# A nanobody at the last helix and tail of CutA

A glutamate lay at the centre of the site, near the end of a helix that ran out into a short tail. It belonged to the target, the bacterial cation tolerance protein CutA, and the binder was a nanobody. All structures and binding effects described here were inferred by computation, not observed.

Target sequence: MTDKIVVLVTASNARECARIARHLLDKRLIACANLIPQVRSLYHWKGKIADEKECLMLLKSSRELLPTLQTEIEKLHSYSVPEIIALPIIDGSPNYLNWIAECVGASKI

Starting nanobody: EVQLVESGGGLVQAGESLRLSCAASGSTSHILKTGWYRQPPGKQREGVAAIYDWGKILYAESVKGRFAISKANAKNTVYLQMNSLRPEDTAVYYCKVSKRGIYYWGQGTQVTVSS

Numbering runs sequentially along each chain, without an antibody scheme. Every substitution was in the binder, and each mutant was made from and compared with the working design, the best so far.

## The glutamate and the helix end

The first mutant was L32N/Y59G. In CDR1, L32 had rested against the target's glutamate, E102, while Y59 in CDR2 had grazed target I109. Predicted affinity improved, and this became the working design. N32 lay lightly beside target W99, E102 and C103, and binder K33 and Y52 gained hydrogen bonds to target S107. A polar residue may have suited the glutamate's surroundings, but neither substitution was tested alone.

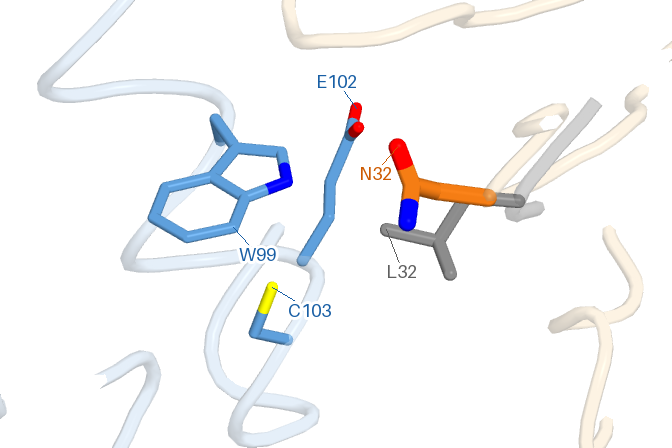
L32N beside target W99, E102 and C103, with the old side chain gray, the new one orange and target residues blue. Throughout, dashed lines are the polar contacts of just the one model drawn; some don't hold up in repeat predictions, and the text doesn't count them.

W54M replaced a CDR2 tryptophan that covered target R28 and E102 through G105. Binding was expected to decrease sharply. No reliable pose emerged, suggesting that a flexible methionine could not stand in for the broad ring.

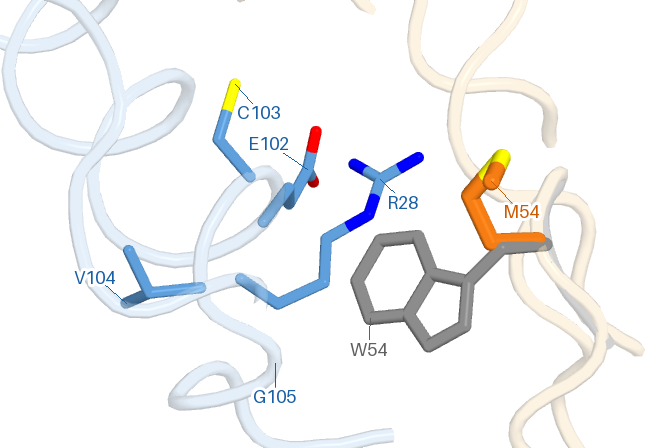
W54M laid onto the earlier design's pose, near target R28 and E102 through G105.

N32L/K56S altered the light contact at 32 and a CDR2 lysine hydrogen-bonded to the target's G105 backbone. The modelled mutant seemed a far weaker binder. L32 pressed against target E102 and C103, but S56 made no lasting contact, perhaps being too short. Binder K33 gained a salt bridge to target E102 while losing its bond to S107.

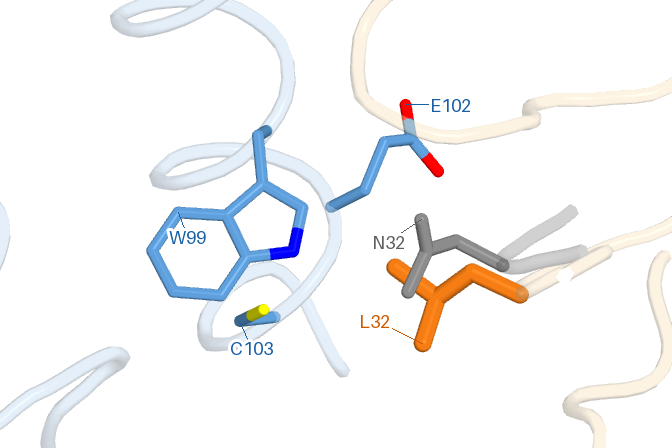
N32L beside target W99, E102 and C103.

S29F/N32L paired the same reversion with a change at CDR1's S29, which had no stable contact. The nanobody was predicted to bind less readily. F29 found no partner either, and L32 again met target E102 and C103, while binder W54 lost touch with target E102 and V104. Leucine may have disturbed the tryptophan's seating.

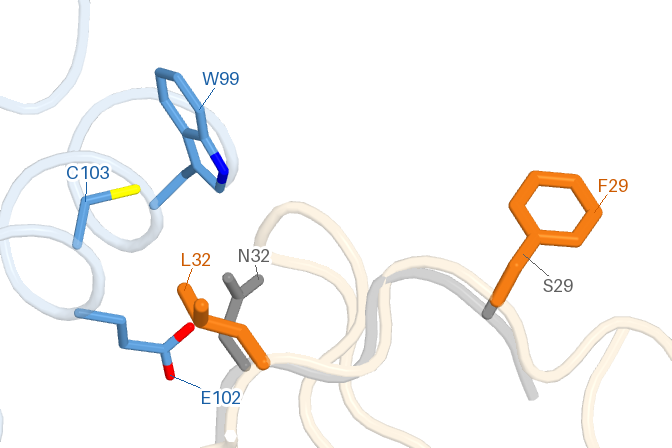
S29F/N32L, with target W99, E102 and C103.

Y52W/W54F changed W54 and its CDR2 neighbour Y52, which had lain against target E102 and G105 and hydrogen-bonded to S107. Predicted binding deteriorated. W52 only brushed the target, and F54 kept just target R28. Ring size and placement apparently mattered beyond aromatic character.

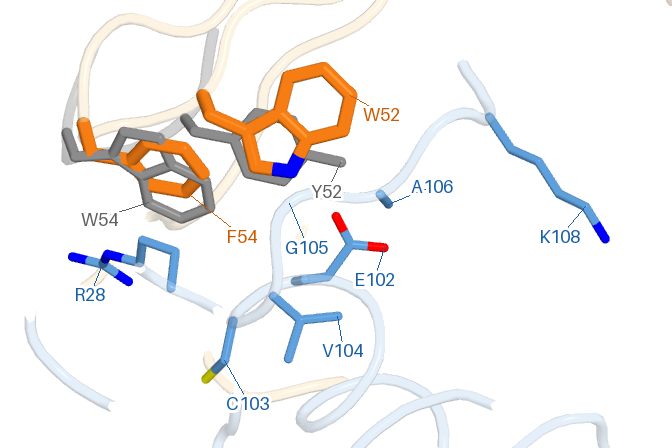
Y52W/W54F near target R28, E102 through A106, and K108.

## CDR3 along the helix

G101T added a side chain to a CDR3 glycine that skimmed target N95, N98, W99 and E102. Computed affinity declined. T101 touched target N95, Y96 and W99 and bonded to N95 through its backbone, but binder I102 and W54 lost contacts. The added bulk may have shifted the loop.

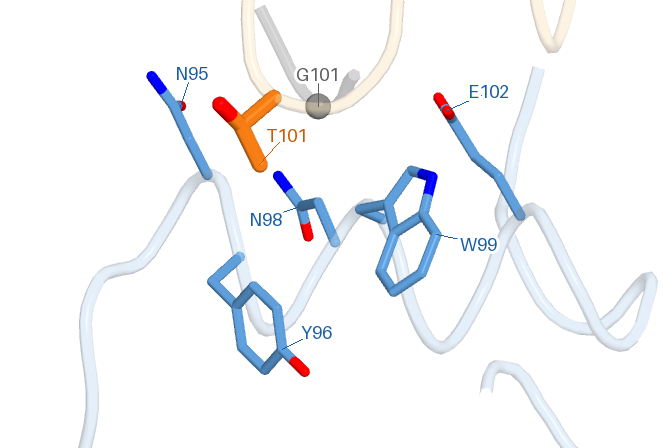
G101T among target N95, Y96, N98, W99 and E102.

I102S replaced a CDR3 isoleucine that leaned on target N95. Binding was expected to stay about level, and the change was not kept. S102 hydrogen-bonded to the same asparagine, apparently a fair exchange for the lost packing.

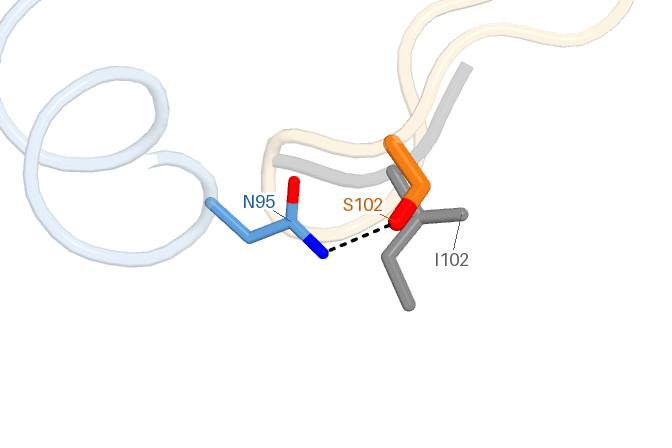
I102S beside target N95.

## The tail

K33Q/L58G changed two residues touching target I109. K33, in CDR1, had also contacted target E102 and hydrogen-bonded to S107 and the K108 backbone. In the model, the mutant seemed about as good a binder and was set aside. Q33 kept target E102 and S107, but binder Y37 and A50 lost I109, which G58 scarcely reached. New contacts, including a bond from binder W54 to the target's E102 backbone, may have compensated.

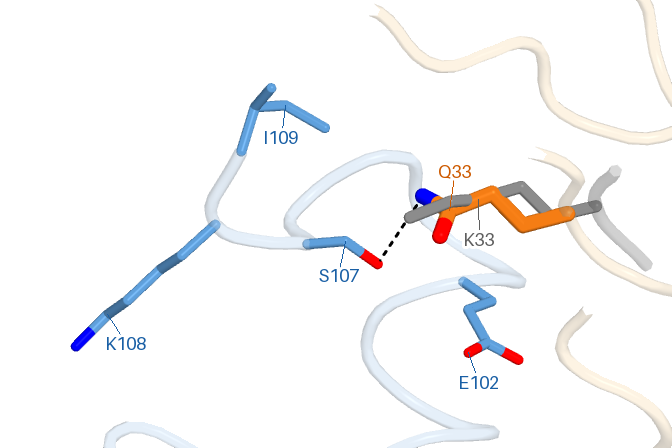
K33Q with target E102, S107, K108 and I109.

Y52D removed the ring linking target E102, G105 and S107. The nanobody was predicted to bind far less readily. It could not be placed with confidence, plausibly because aspartate gave up the packing and brought a negative charge near the glutamate.

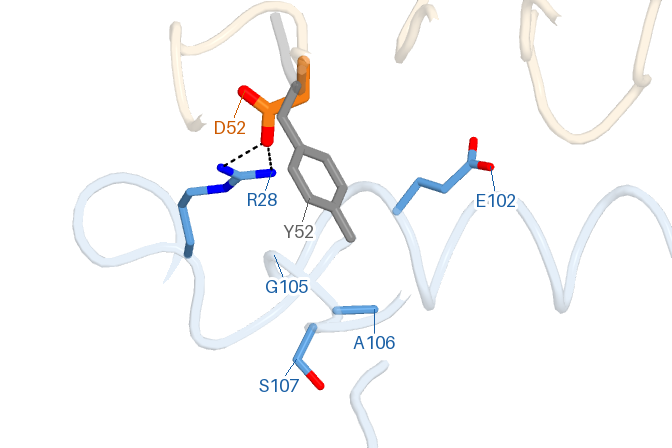
Y52D near target R28, E102, G105, A106 and S107.

## The CDR3 turn and the CDR2 flank

R100T/G101S altered two CDR3 residues that only skimmed the helix, both near target N95 and W99. Predicted binding deteriorated greatly. No dependable complex was obtained, so these residues may have mattered for loop shape more than for direct contact.

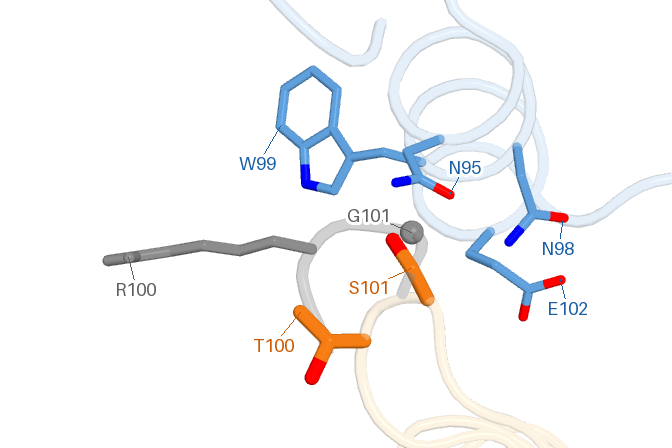
R100T/G101S near target N95, N98, W99 and E102.

N32L/S98L replaced the lightly touching N32 and a CDR3 serine hydrogen-bonded to target E102. Computed affinity fell steeply. The pose was uncertain, and two leucines had probably crowded a carboxylate that needed water or polar partners.

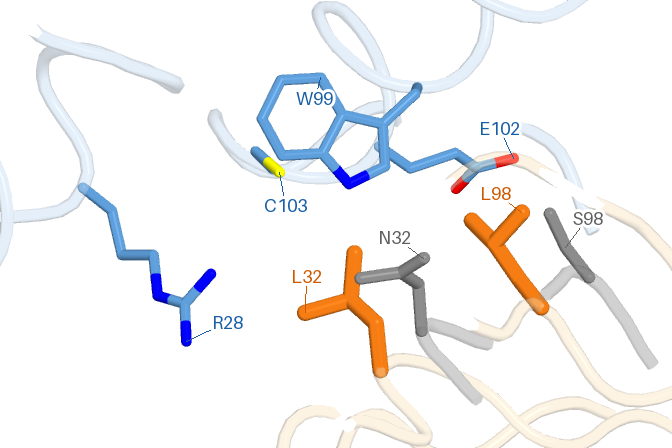
N32L/S98L near target R28, W99, E102 and C103.

G59S changed the CDR2 glycine that grazed target I109. Binding was expected to remain much the same, and glycine stayed. Serine made equally faint contact, as suited a peripheral position.

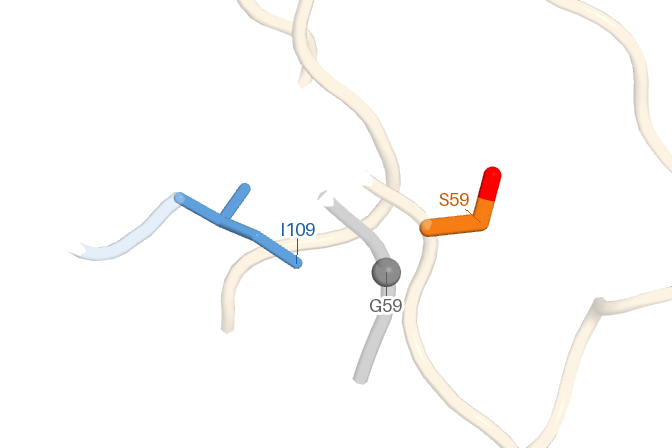
G59S near target I109.

R100G/Y103F removed the arginine skimming target N95 and W99, and the hydroxyl of CDR3's Y103, which had hydrogen-bonded to target N98. The modelled mutant appeared a weaker binder. G100 made only faint contacts, F103 touched target N98 without bonding, and binder K33 and Y52 lost bonds to target S107. Either the missing hydroxyl or a looser loop could have been responsible.

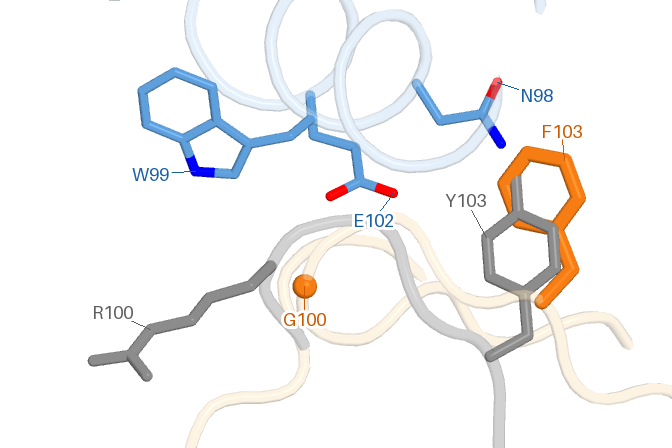
R100G/Y103F with target N98, W99 and E102.

R100D reversed the charge of that lightly touching arginine. The nanobody was predicted to bind much less readily. No trustworthy pose was found. The arginine's sparse contacts did not explain this, though its charge may have complemented target E102.

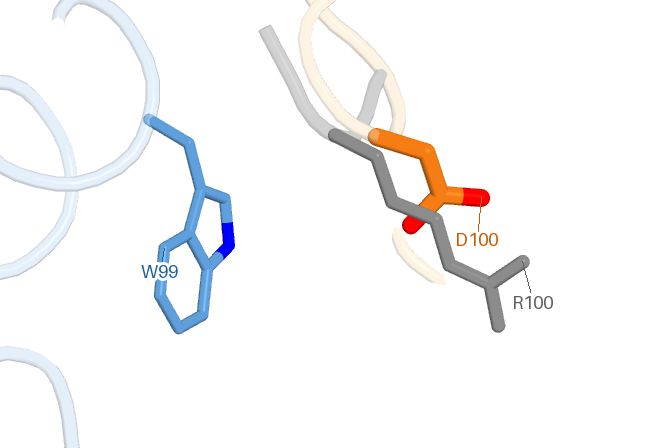
R100D laid onto the earlier design's pose, near target W99.

G101Q put a longer side chain on the glycine skimming the helix. Predicted binding deteriorated severely. Q101 met target W99, while binder I102 lost target N95. As with threonine, and perhaps serine, the turn seemed to accommodate a side chain poorly.

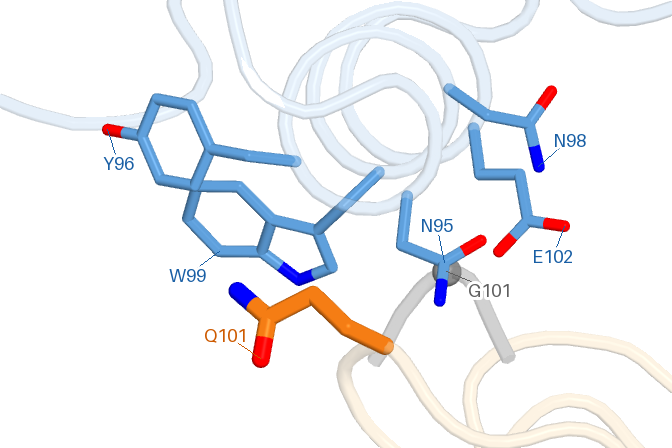
G101Q among target N95, Y96, N98, W99 and E102.

## Around E102 and N98

Y52H replaced the tyrosine that touched target E102 and G105 and bonded to S107. Computed affinity rose, and this became the working design. H52 lay against target E102 and hydrogen-bonded to its backbone, to which binder W54 now also bonded. A compact polar ring seemed to suit the helix end, where backbone carbonyls are often exposed, better than tyrosine, tryptophan or aspartate.

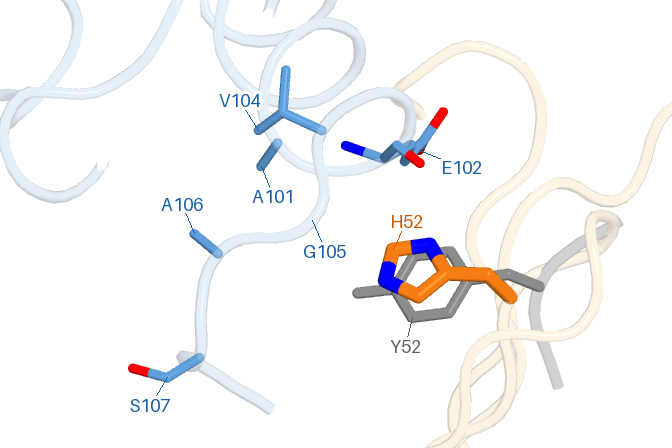
Y52H near target A101, E102 and V104 through S107.

S98G/Y103R changed two CDR3 residues, each with packing and a hydrogen bond: S98 to target E102, and Y103 to target N98. Binding was expected to increase, and both substitutions were kept. G98 hardly reached the glutamate, but R103 retained both kinds of contact with target N98, and binder K33 settled against target E102. Extra room or extra positive charge may have helped; the pairing left this open.

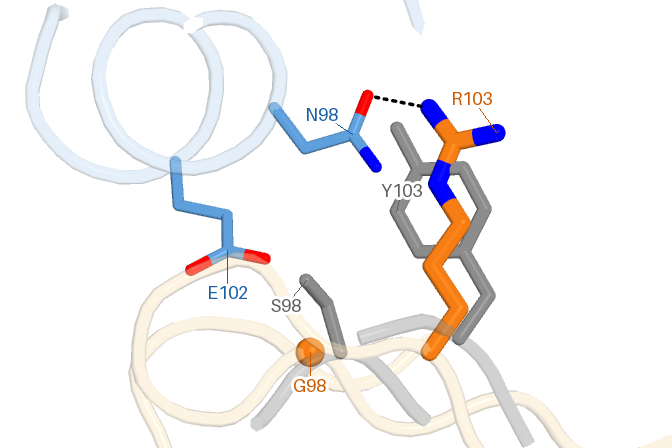
S98G/Y103R with target N98 and E102.

## What the site asked of a binder

The best design carried L32N/Y52H/Y59G/S98G/Y103R. It had a confidently modelled interface and was predicted to bind far better than the start.

Final nanobody: EVQLVESGGGLVQAGESLRLSCAASGSTSHINKTGWYRQPPGKQREGVAAIHDWGKILGAESVKGRFAISKANAKNTVYLQMNSLRPEDTAVYYCKVGKRGIRYWGQGTQVTVSS

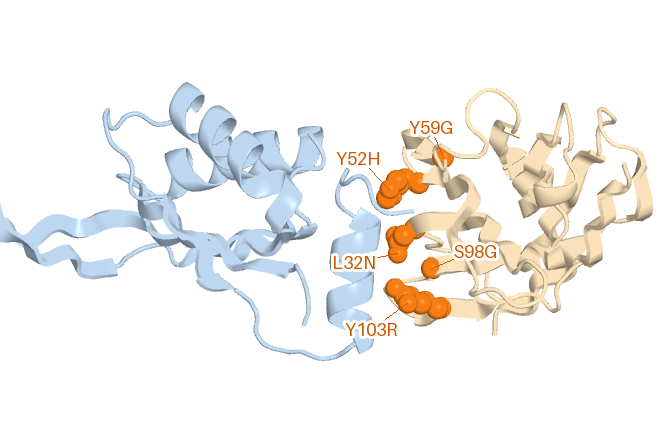
The final complex, with the target pale blue, the binder pale orange and side chains that differ from the start as orange spheres.

The predictions favored surrounding target E102 with polar binder residues, notably N32 and H52, with a small residue at 98. They favored W54 across target R28 and the helix end, and a hydrogen-bonding side chain at binder 103 for target N98. In CDR3, R100 and G101 were best left alone, the glycine's backbone finally bonding to target N98 and E102.

Binder K33, Y37, K56 and L58 held the tail, although K33Q/L58G was tolerated, as was serine at 59 or 102. The predictions argued against aspartate at binder 52 or 100, methionine at 54 and any tested side chain at 101. Leucine at 32 was also suspect, though it was only ever changed alongside another residue.